Client: My target is an SRPBCC family protein with this sequence: MSDPQVLVERRVAATPERVWQVLTDPEGAAGALRGVSGIEVLTPGPFGVGTRWRETRTSAWRSGGFGRSGGAGRGGKGGRGTTEEVYVTAYDPPHRFVAEADAPGVHYVAQFTVVPDLDDTAVLRVALTATATGGTSRLLARLFGHLGAGTAAAVQQDVADLAAAAERGAGRPG

The starting design is an 80-residue minibinder: DEIEELAMELADLANDPDVDHEEFFDLFRKILRMAKEEEDDDEVFEALFFILRYFQAYHDSDKTDEVLEELQEAYDKHRQ

Modelled complex:
Amino acid sequence: MSDPQVLVERRVAATPERVWQVLTDPEGAAGALRGVSGIEVLTPGPFGVGTRWRETRTSAWRSGGFGRSGGAGRGGKGGRGTTEEVYVTAYDPPHRFVAEADAPGVHYVAQFTVVPDLDDTAVLRVALTATATGGTSRLLARLFGHLGAGTAAAVQQDVADLAAAAERGAGRPG
Amino acid sequence: DEIEELAMELADLANDPDVDHEEFFDLFRKILRMAKEEEDDDEVFEALFFILRYFQAYHDSDKTDEVLEELQEAYDKHRQ
């Protein structure tokens, strides 16, 4: 993957080790990611190449300047959500891994990188590429270019949620 | 290509925070109908998946799951 279509970096007020723990615990991530209603780890053993989980996202999920979703008093069981399988294809602990997912018509590759920063903090970097499942698609490439800001915002939201999770558990010394 | 330009218009609707959701779904289904009649339109199906997922990420509509199932069923049939 030479050039990502989306690159998001975020400084995290937690140690690189803590950020890594959050990133490599898919079941824990379910509680952190606002748009995720469930995660089921499908593979035994420690996180690494070949780790695979099923991830369900709700259809009622909203992003951007996210207001509270409970305004209408609607029960949380209206939407069915969508399910995708995510699998790890590269693993360089404690610095980097690559996860991939197949959605209908689109293949996603996401590289997660944890970079140590000053004062025992970290930078979380996510690089995302999406390609058409049927090979090169001029139309899909045109669409990615056209909608790139919106896709980046969705990734930024996920990165912010993961950062907040890392910061909540950041070895509270007191 | 007329279908490609309609897909770009659909993407513009998905990117509009004030979009009339019925207008979006009407255009979506028009494009889907056109794609179902074309034997070699894998790119259009792939674009419709992407645009619908994009719409879902930024808009709250109770119809999105129904339309996604409709699209998935049409795509599966198209690929056979």
């Amino acid at each position: 993957m030479s050039d990502p279509q989306v690159l998001v970096e975020r400084r995290v007020a937690a140690t690189p080790e803590r950020v890594w723990q959050v990133l490599t615990d898919p079941e824990g991530a379910a509680g952190a990611l606002r748009g995720v209603s469930g995660i089921e780890v499908l593979t035994p053993g420690p996180f690494g190449v070949g780790t695979r989980w099923r991830e369900t996202r709700t259809s009622a999920w909203r992003s951007g300047g996210f207001g509270r979703s409970g305004g209408a008093g609607r029960g949380g069981k209206g939407g069915r959500g969508t399910t995708e399988e995510v699998y790890v294809t590269a693993y360089d602990p404690p610095h980097r891994f690559v996860a991939e997912a197949d959605a209908p018509g689109v293949h996603y590759v996401a590289q997660f990188t944890v970079v140590p920063d000053l004062d025992d903090t970290a930078v979380l970097r996510v690089a995302l590429t999406a390609t058409a499942t049927g090979g090169t698609s001029r139309l899909l490439a045109r669409l990615f270019g056209h909608l790139g800001a919106g896709t980046a915002a969705a990734v930024q939201q996920d990165v912010a949620d993961l950062a907040a999770a890392a910061e909540r558990g950041a070895g509270r010394p007191g | 290509d007329e279908i490609e330009e309609l897909a770009m218009e659909l993407a513009d609707l998905a990117n509009d925070p004030d979009v009339d959701h019925e207008e979006f779904f009407d255009l979506f289904r028009k494009i889907l109908r056109m794609a179902k009649e074309e034997e070699d339109d894998d790119e259009v199906f792939e674009a419709l998946f992407f645009i619908l997922r994009y719409f879902q990420a930024y808009h709250d509509s109770d119809k999105t799951d129904e339309v996604l199932e409709e699209l998935q069923e049409a795509y599966d049939k198209h690929r056979q």

How does it sit on the target?

Consultant: Every structure and binding effect here is predicted by computation, and none is measured at the bench. The binder docks through helices 1 and 3. Its M8, A11, A47, F50, I51 and Y54 cover a hydrophobic stretch around target L139, L143 and L147, while its F49 rests on target P104. Binder E5 and R53 form salt bridges with target R142 and E84, respectively, and binder D12 hydrogen-bonds to target H146.

Client: What happens if the binder takes E43D, Y54V, Q56N and Y58F?

Consultant: All lie in helix 3. E43 contacts target S137 and L139, Y54 target L147 and G150, and Q56 target S59, while Y58 hydrogen-bonds to the target backbone at G150 and A154. The variant is predicted to improve binding and becomes the parent, the design that further substitutions build on.

The pose shifts. D43 keeps target S137, V54 keeps target L147, N56 sits loosely, and F58 lies against target G150 and A153. Binder R53 and Y75 now reach target Y108 and P104. Less polar side chains at 54 and 58 may suit the target helix, but no single substitution can take the credit.

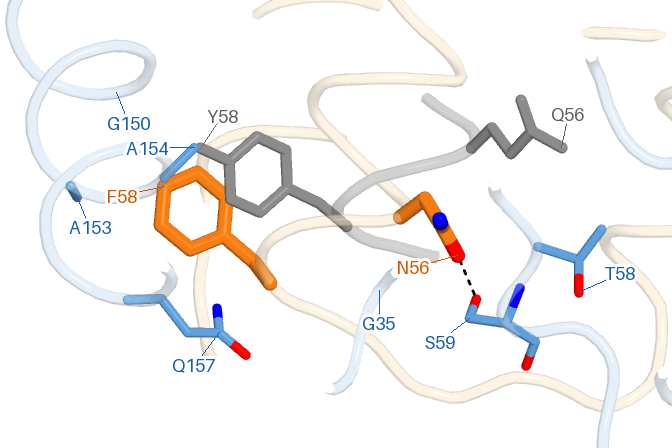
Binder Y58F and Q56N near target T58, S59, G150 and A153, with old side chains in gray, new ones in orange and target residues in blue. The close-ups each come from a single predicted structure, whose polar contacts are dashed; the text follows the consensus of the predictions, so the two can differ.

Client: What about N15Q?

Consultant: N15, in helix 1, leans on target L147. This variant scores far below the parent. Glutamine keeps that contact and adds a hydrogen bond to the backbone of target G150, while binder R53 leaves target Y108. The contacts do not readily explain so large a drop.

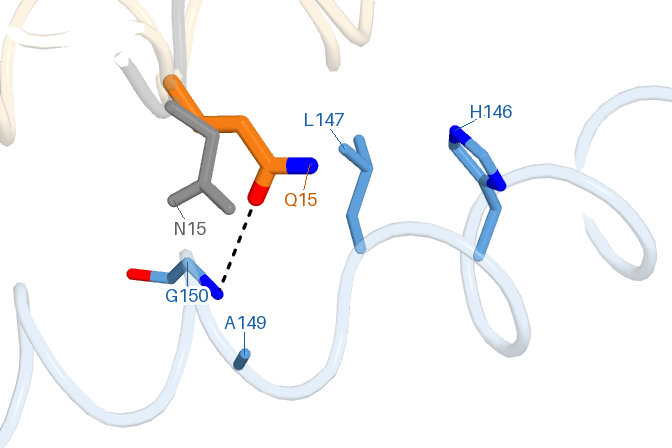
Binder N15Q beside target H146, L147, A149 and G150.

Client: And E46A with F50A?

Consultant: In helix 3, E46 touches target P104 and G105, and F50 covers target L143, F144 and L147. Predicted affinity is higher, so both alanines carry forward.

A46 meets target G105 and L140, while A50 hardly reaches the target. Some contacts with target S137 and L139 disappear, but binder D43 gains target L140, and binder N15 hydrogen-bonds to the target backbone at H146 and G150. Removing bulk may let the helices settle more snugly.

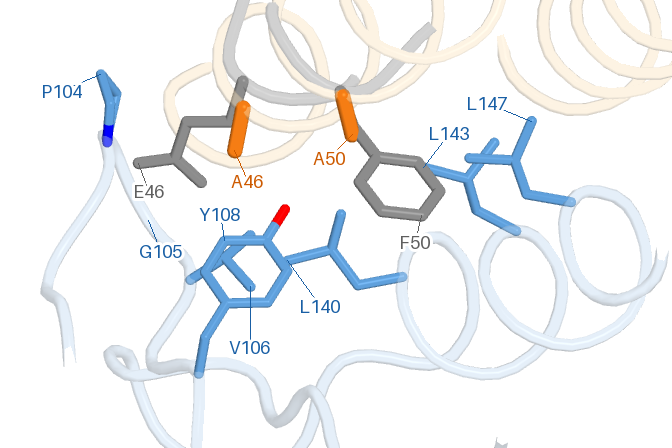
Binder F50A and E46A facing target P104, G105, L140, L143 and L147.

Client: How do M8Q and V44K fare?

Consultant: M8, in helix 1, nestles among target L139, R142, L143 and H146, and V44, in helix 3, grazes target L139. The variant is a far poorer predicted binder, with no reliable pose. Polarity and charge probably suit this leucine-rich patch badly, though either substitution could be responsible.

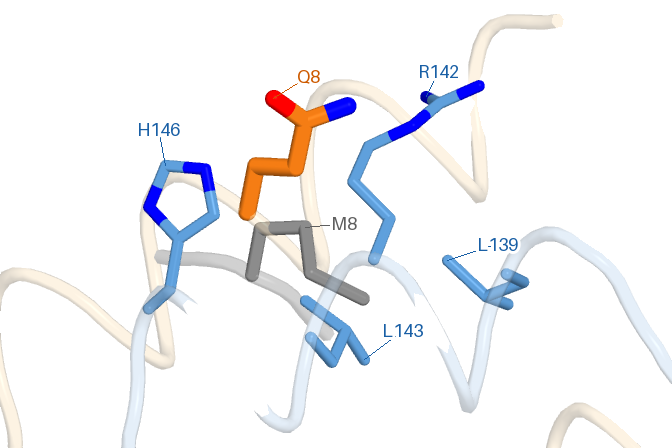
Binder M8Q with target L139, R142, L143 and H146.

Client: What do E5K and R53I do?

Consultant: E5, in helix 1, pairs with target R142. R53, in helix 3, pairs with target E84, although it also lies near the positive target R57. Together the substitutions are predicted to impair binding severely, and no dependable pose emerges. The likely cause is that neither salt bridge can form, and lysine may also repel target R142.

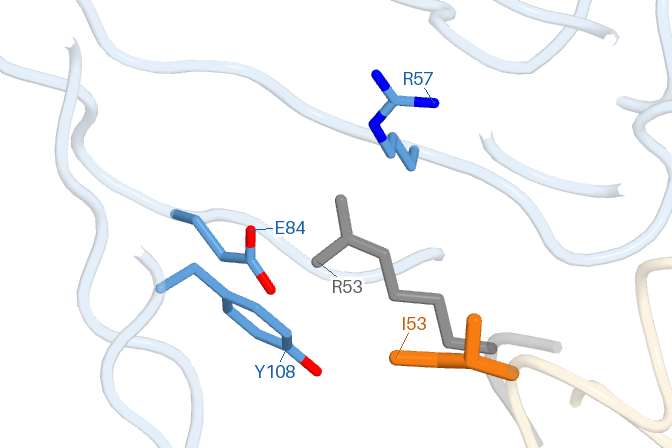
Binder R53I with target R57, E84 and Y108.

Client: Suppose the substitutions are D12E, A46S, A50I and L68M.

Consultant: D12 hydrogen-bonds to target H146, A46 touches target G105 and L140, A50 makes only glancing contacts, and L68, in helix 4, rests on target G81 and T82. Predicted affinity is much lower.

E12 loses the hydrogen bond, S46 trades target L140 for a backbone bond to target P104, and M68 keeps only target T82. I50 presses on target V106, L143 and F144, while binder I51 leaves target L147. Renewed bulk at 50 may prop the surfaces apart, but the other substitutions could matter as much.

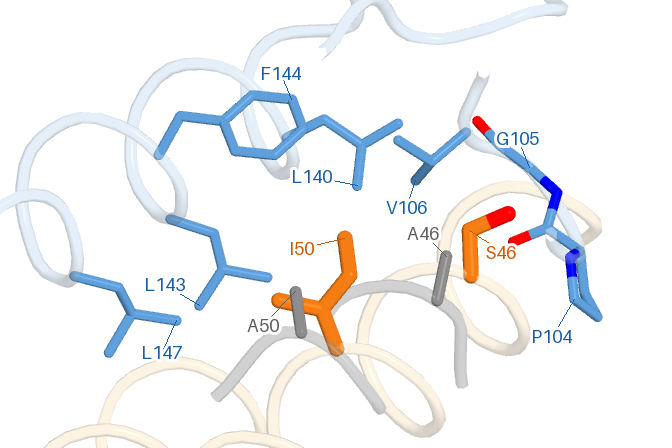
Binder A46S and A50I near target P104, G105, V106, L143 and F144.

Client: What is the outcome for V54N and F58H?

Consultant: V54 lies on target L147 and G150, and F58 on target G150 and A153. The pair scores far below the parent. N54 retains target L147 alone, and H58 merely brushes target W61. Binder A11 and I51 also lose target L147, and binder N15 loses its bond to target G150. This face of the target helix seems to need a nonpolar cover.

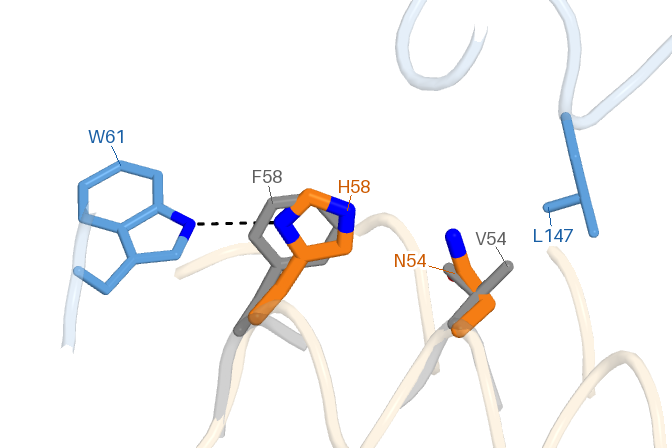
Binder F58H and V54N near target W61 and L147, with the old binder laid onto the new pose.

Client: And E4D, E5K, D12E and S61Q together?

Consultant: In helix 1, E4 forms salt bridges with target R138 and R142 and touches target L139. E5 also pairs with target R142, and D12 bonds to target H146. S61, in a loop, has no lasting contact. The result is a much poorer predicted binder.

D4 keeps only target L139, K5 finds no steady partner, E12 touches target H146 without the hydrogen bond, and Q61 skims target S59 and W61. Losing the polar links along helix 1 is a plausible cause.

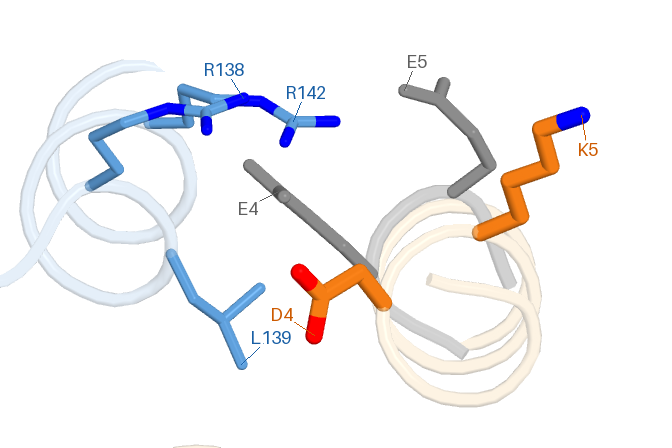
Binder E4D and E5K beside target R138, L139 and R142.

Client: What does V54T do alone?

Consultant: V54 still sits against target L147 and G150. Threonine is predicted to impair binding, although it touches the same residues. Since the two side chains are nearly the same shape, the likely cost is a hydroxyl partly removed from water without a hydrogen bond to the target in return.

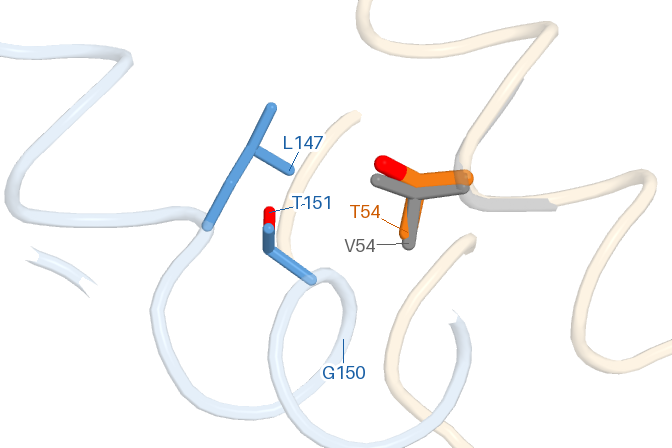
Binder V54T beside target L147, G150 and T151.

Client: How about E69D?

Consultant: E69, in helix 4, is just within reach of target G79 and R80. The variant scores above the parent and replaces it. D69 only grazes target R80, so the contacts offer little explanation. Perhaps the shorter acid holds its charge near the arginine with less flexibility to lose.

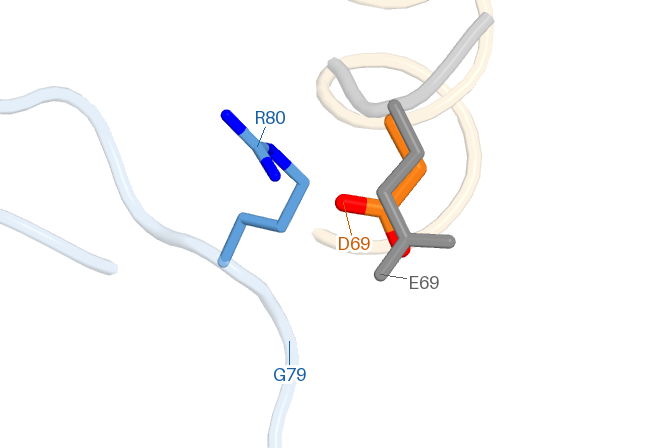
Binder E69D near target G79 and R80.

Client: What comes of A7S, F49H, D65A and D76H?

Consultant: A7, in helix 1, lightly touches target L143, and F49, in helix 3, lies against target P104. In helix 4, D65 brushes target S59, and D76 has no stable contact. Predicted affinity is far lower, and the pose is too uncertain to read. Weaker aromatic packing against the proline could contribute, as could added polarity at 7 or the lost negative charges.

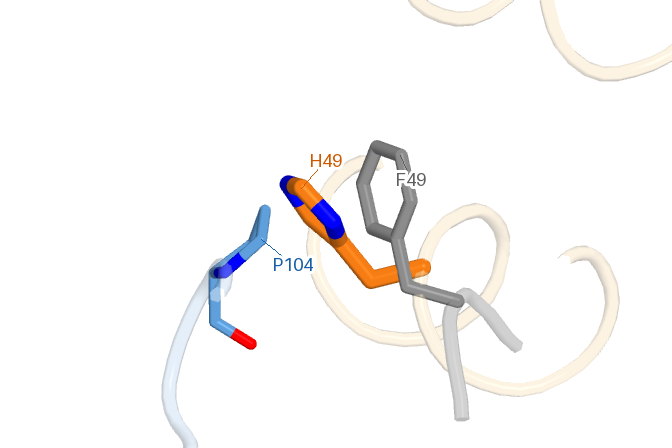
Binder F49H beside target P104, with the variant laid onto the earlier design's pose.

Client: And I3V with N56A?

Consultant: I3, in helix 1, has no steady target partner. N56 hydrogen-bonds to the backbone of target T58 and touches target S59. Predicted binding is essentially unchanged, and the parent stays. V3 is likewise unengaged, and A56 only skims target S59, so that hydrogen bond appears to add little here.

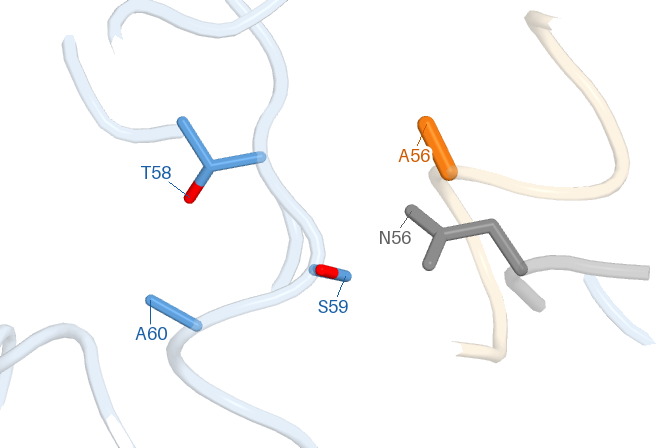
Binder N56A near target T58, S59 and A60.

Client: What does A7V do?

Consultant: A7 makes only a faint contact with target L143. Valine gives a better predicted binder and is carried forward. It lightly touches both L139 and L143 on the target, and farther away binder D60 gains target S59. A little more hydrocarbon beside the leucines probably helps, though the contacts remain slight.

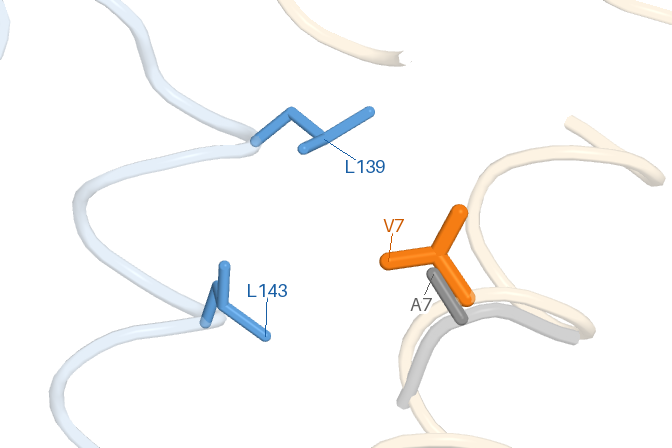
Binder A7V beside target L139 and L143.

Client: How do A57S and L68K compare with that parent?

Consultant: A57, in helix 3, grazes target A154 and Q157, and L68 rests on target T82. The variant scores about level, so neither substitution is kept. S57 brushes target A154, K68 still meets target T82, and binder D60 loses target S59. Both sites seem to tolerate polarity, with lysine's long carbon chain perhaps standing in for leucine.

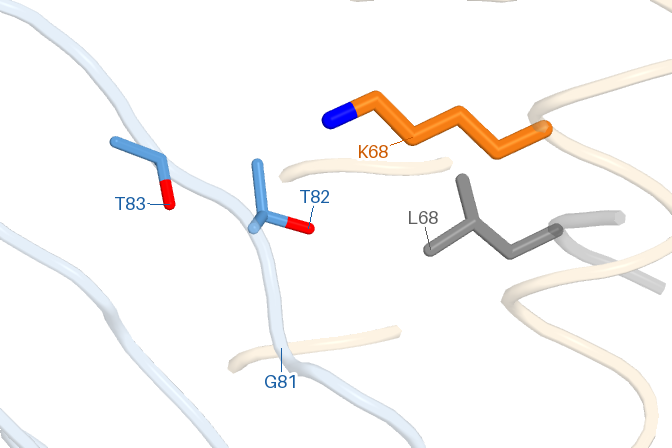
Binder L68K near target G81, T82 and T83.

Client: What about E5D with N56A?

Consultant: E5 pairs with target R142. In this parent, N56 hydrogen-bonds to the target backbone at R57 and S59 and touches target T58. Predicted affinity is lower.

D5 keeps the salt bridge, A56 loses the hydrogen bonds, and binder D60 leaves target S59. The earlier tolerance of N56A points toward the shorter acid, but N56 makes different bonds in this parent, so either substitution may contribute.

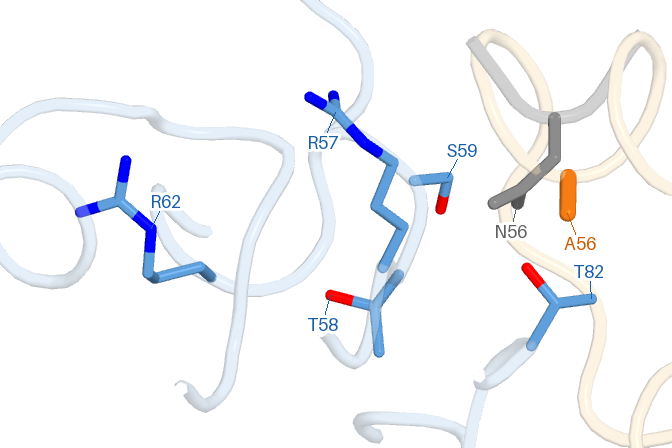
Binder N56A near target R57, T58 and S59.

Client: Which design is best overall?

Consultant: The one carrying A7V, E43D, E46A, F50A, Y54V, Q56N, Y58F and E69D: DEIEELVMELADLANDPDVDHEEFFDLFRKILRMAKEEEDDDDVFAALFAILRVFNAFHDSDKTDEVLDELQEAYDKHRQ

Its predicted affinity is far higher than the starting design's, and its interface is modelled with confidence. In that complex, binder D69 forms a salt bridge with target R80.

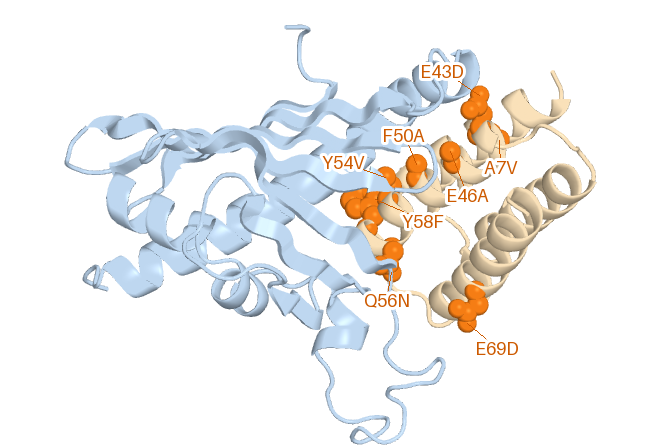
The whole final complex, with the target pale blue, the binder pale orange and the side chains that differ from the start shown as orange spheres.

Client: So what does this target want from a binder?

Consultant: The predictions favor a nonpolar cover over the target surface from L139 to A153, supplied by binder M8, A11, I51, V54 and F58, with V7 at its edge. Single substitutions support valine over alanine at 7 and over threonine at 54. Alanines at binder 46 and 50 are favored as a pair, and aromatic binder F49 and Y75 lie against target P104.

Around that core, the favored design sets binder E4 and E5 against target R142, binder R53 against target E84, and binder D69 against target R80. Short polar side chains supply hydrogen bonds, from binder D12 to target H146 and from binder N15 to the nearby target backbone. Binder positions 3, 57 and 68 look more forgiving.

The predictions argue against glutamine at binder 15 and polar residues at 54. With less certainty, because the substitutions come in groups, they also argue against polarity at 8, 49 or 58, bulk at 50, a longer acid at 12, and breaking the salt bridges.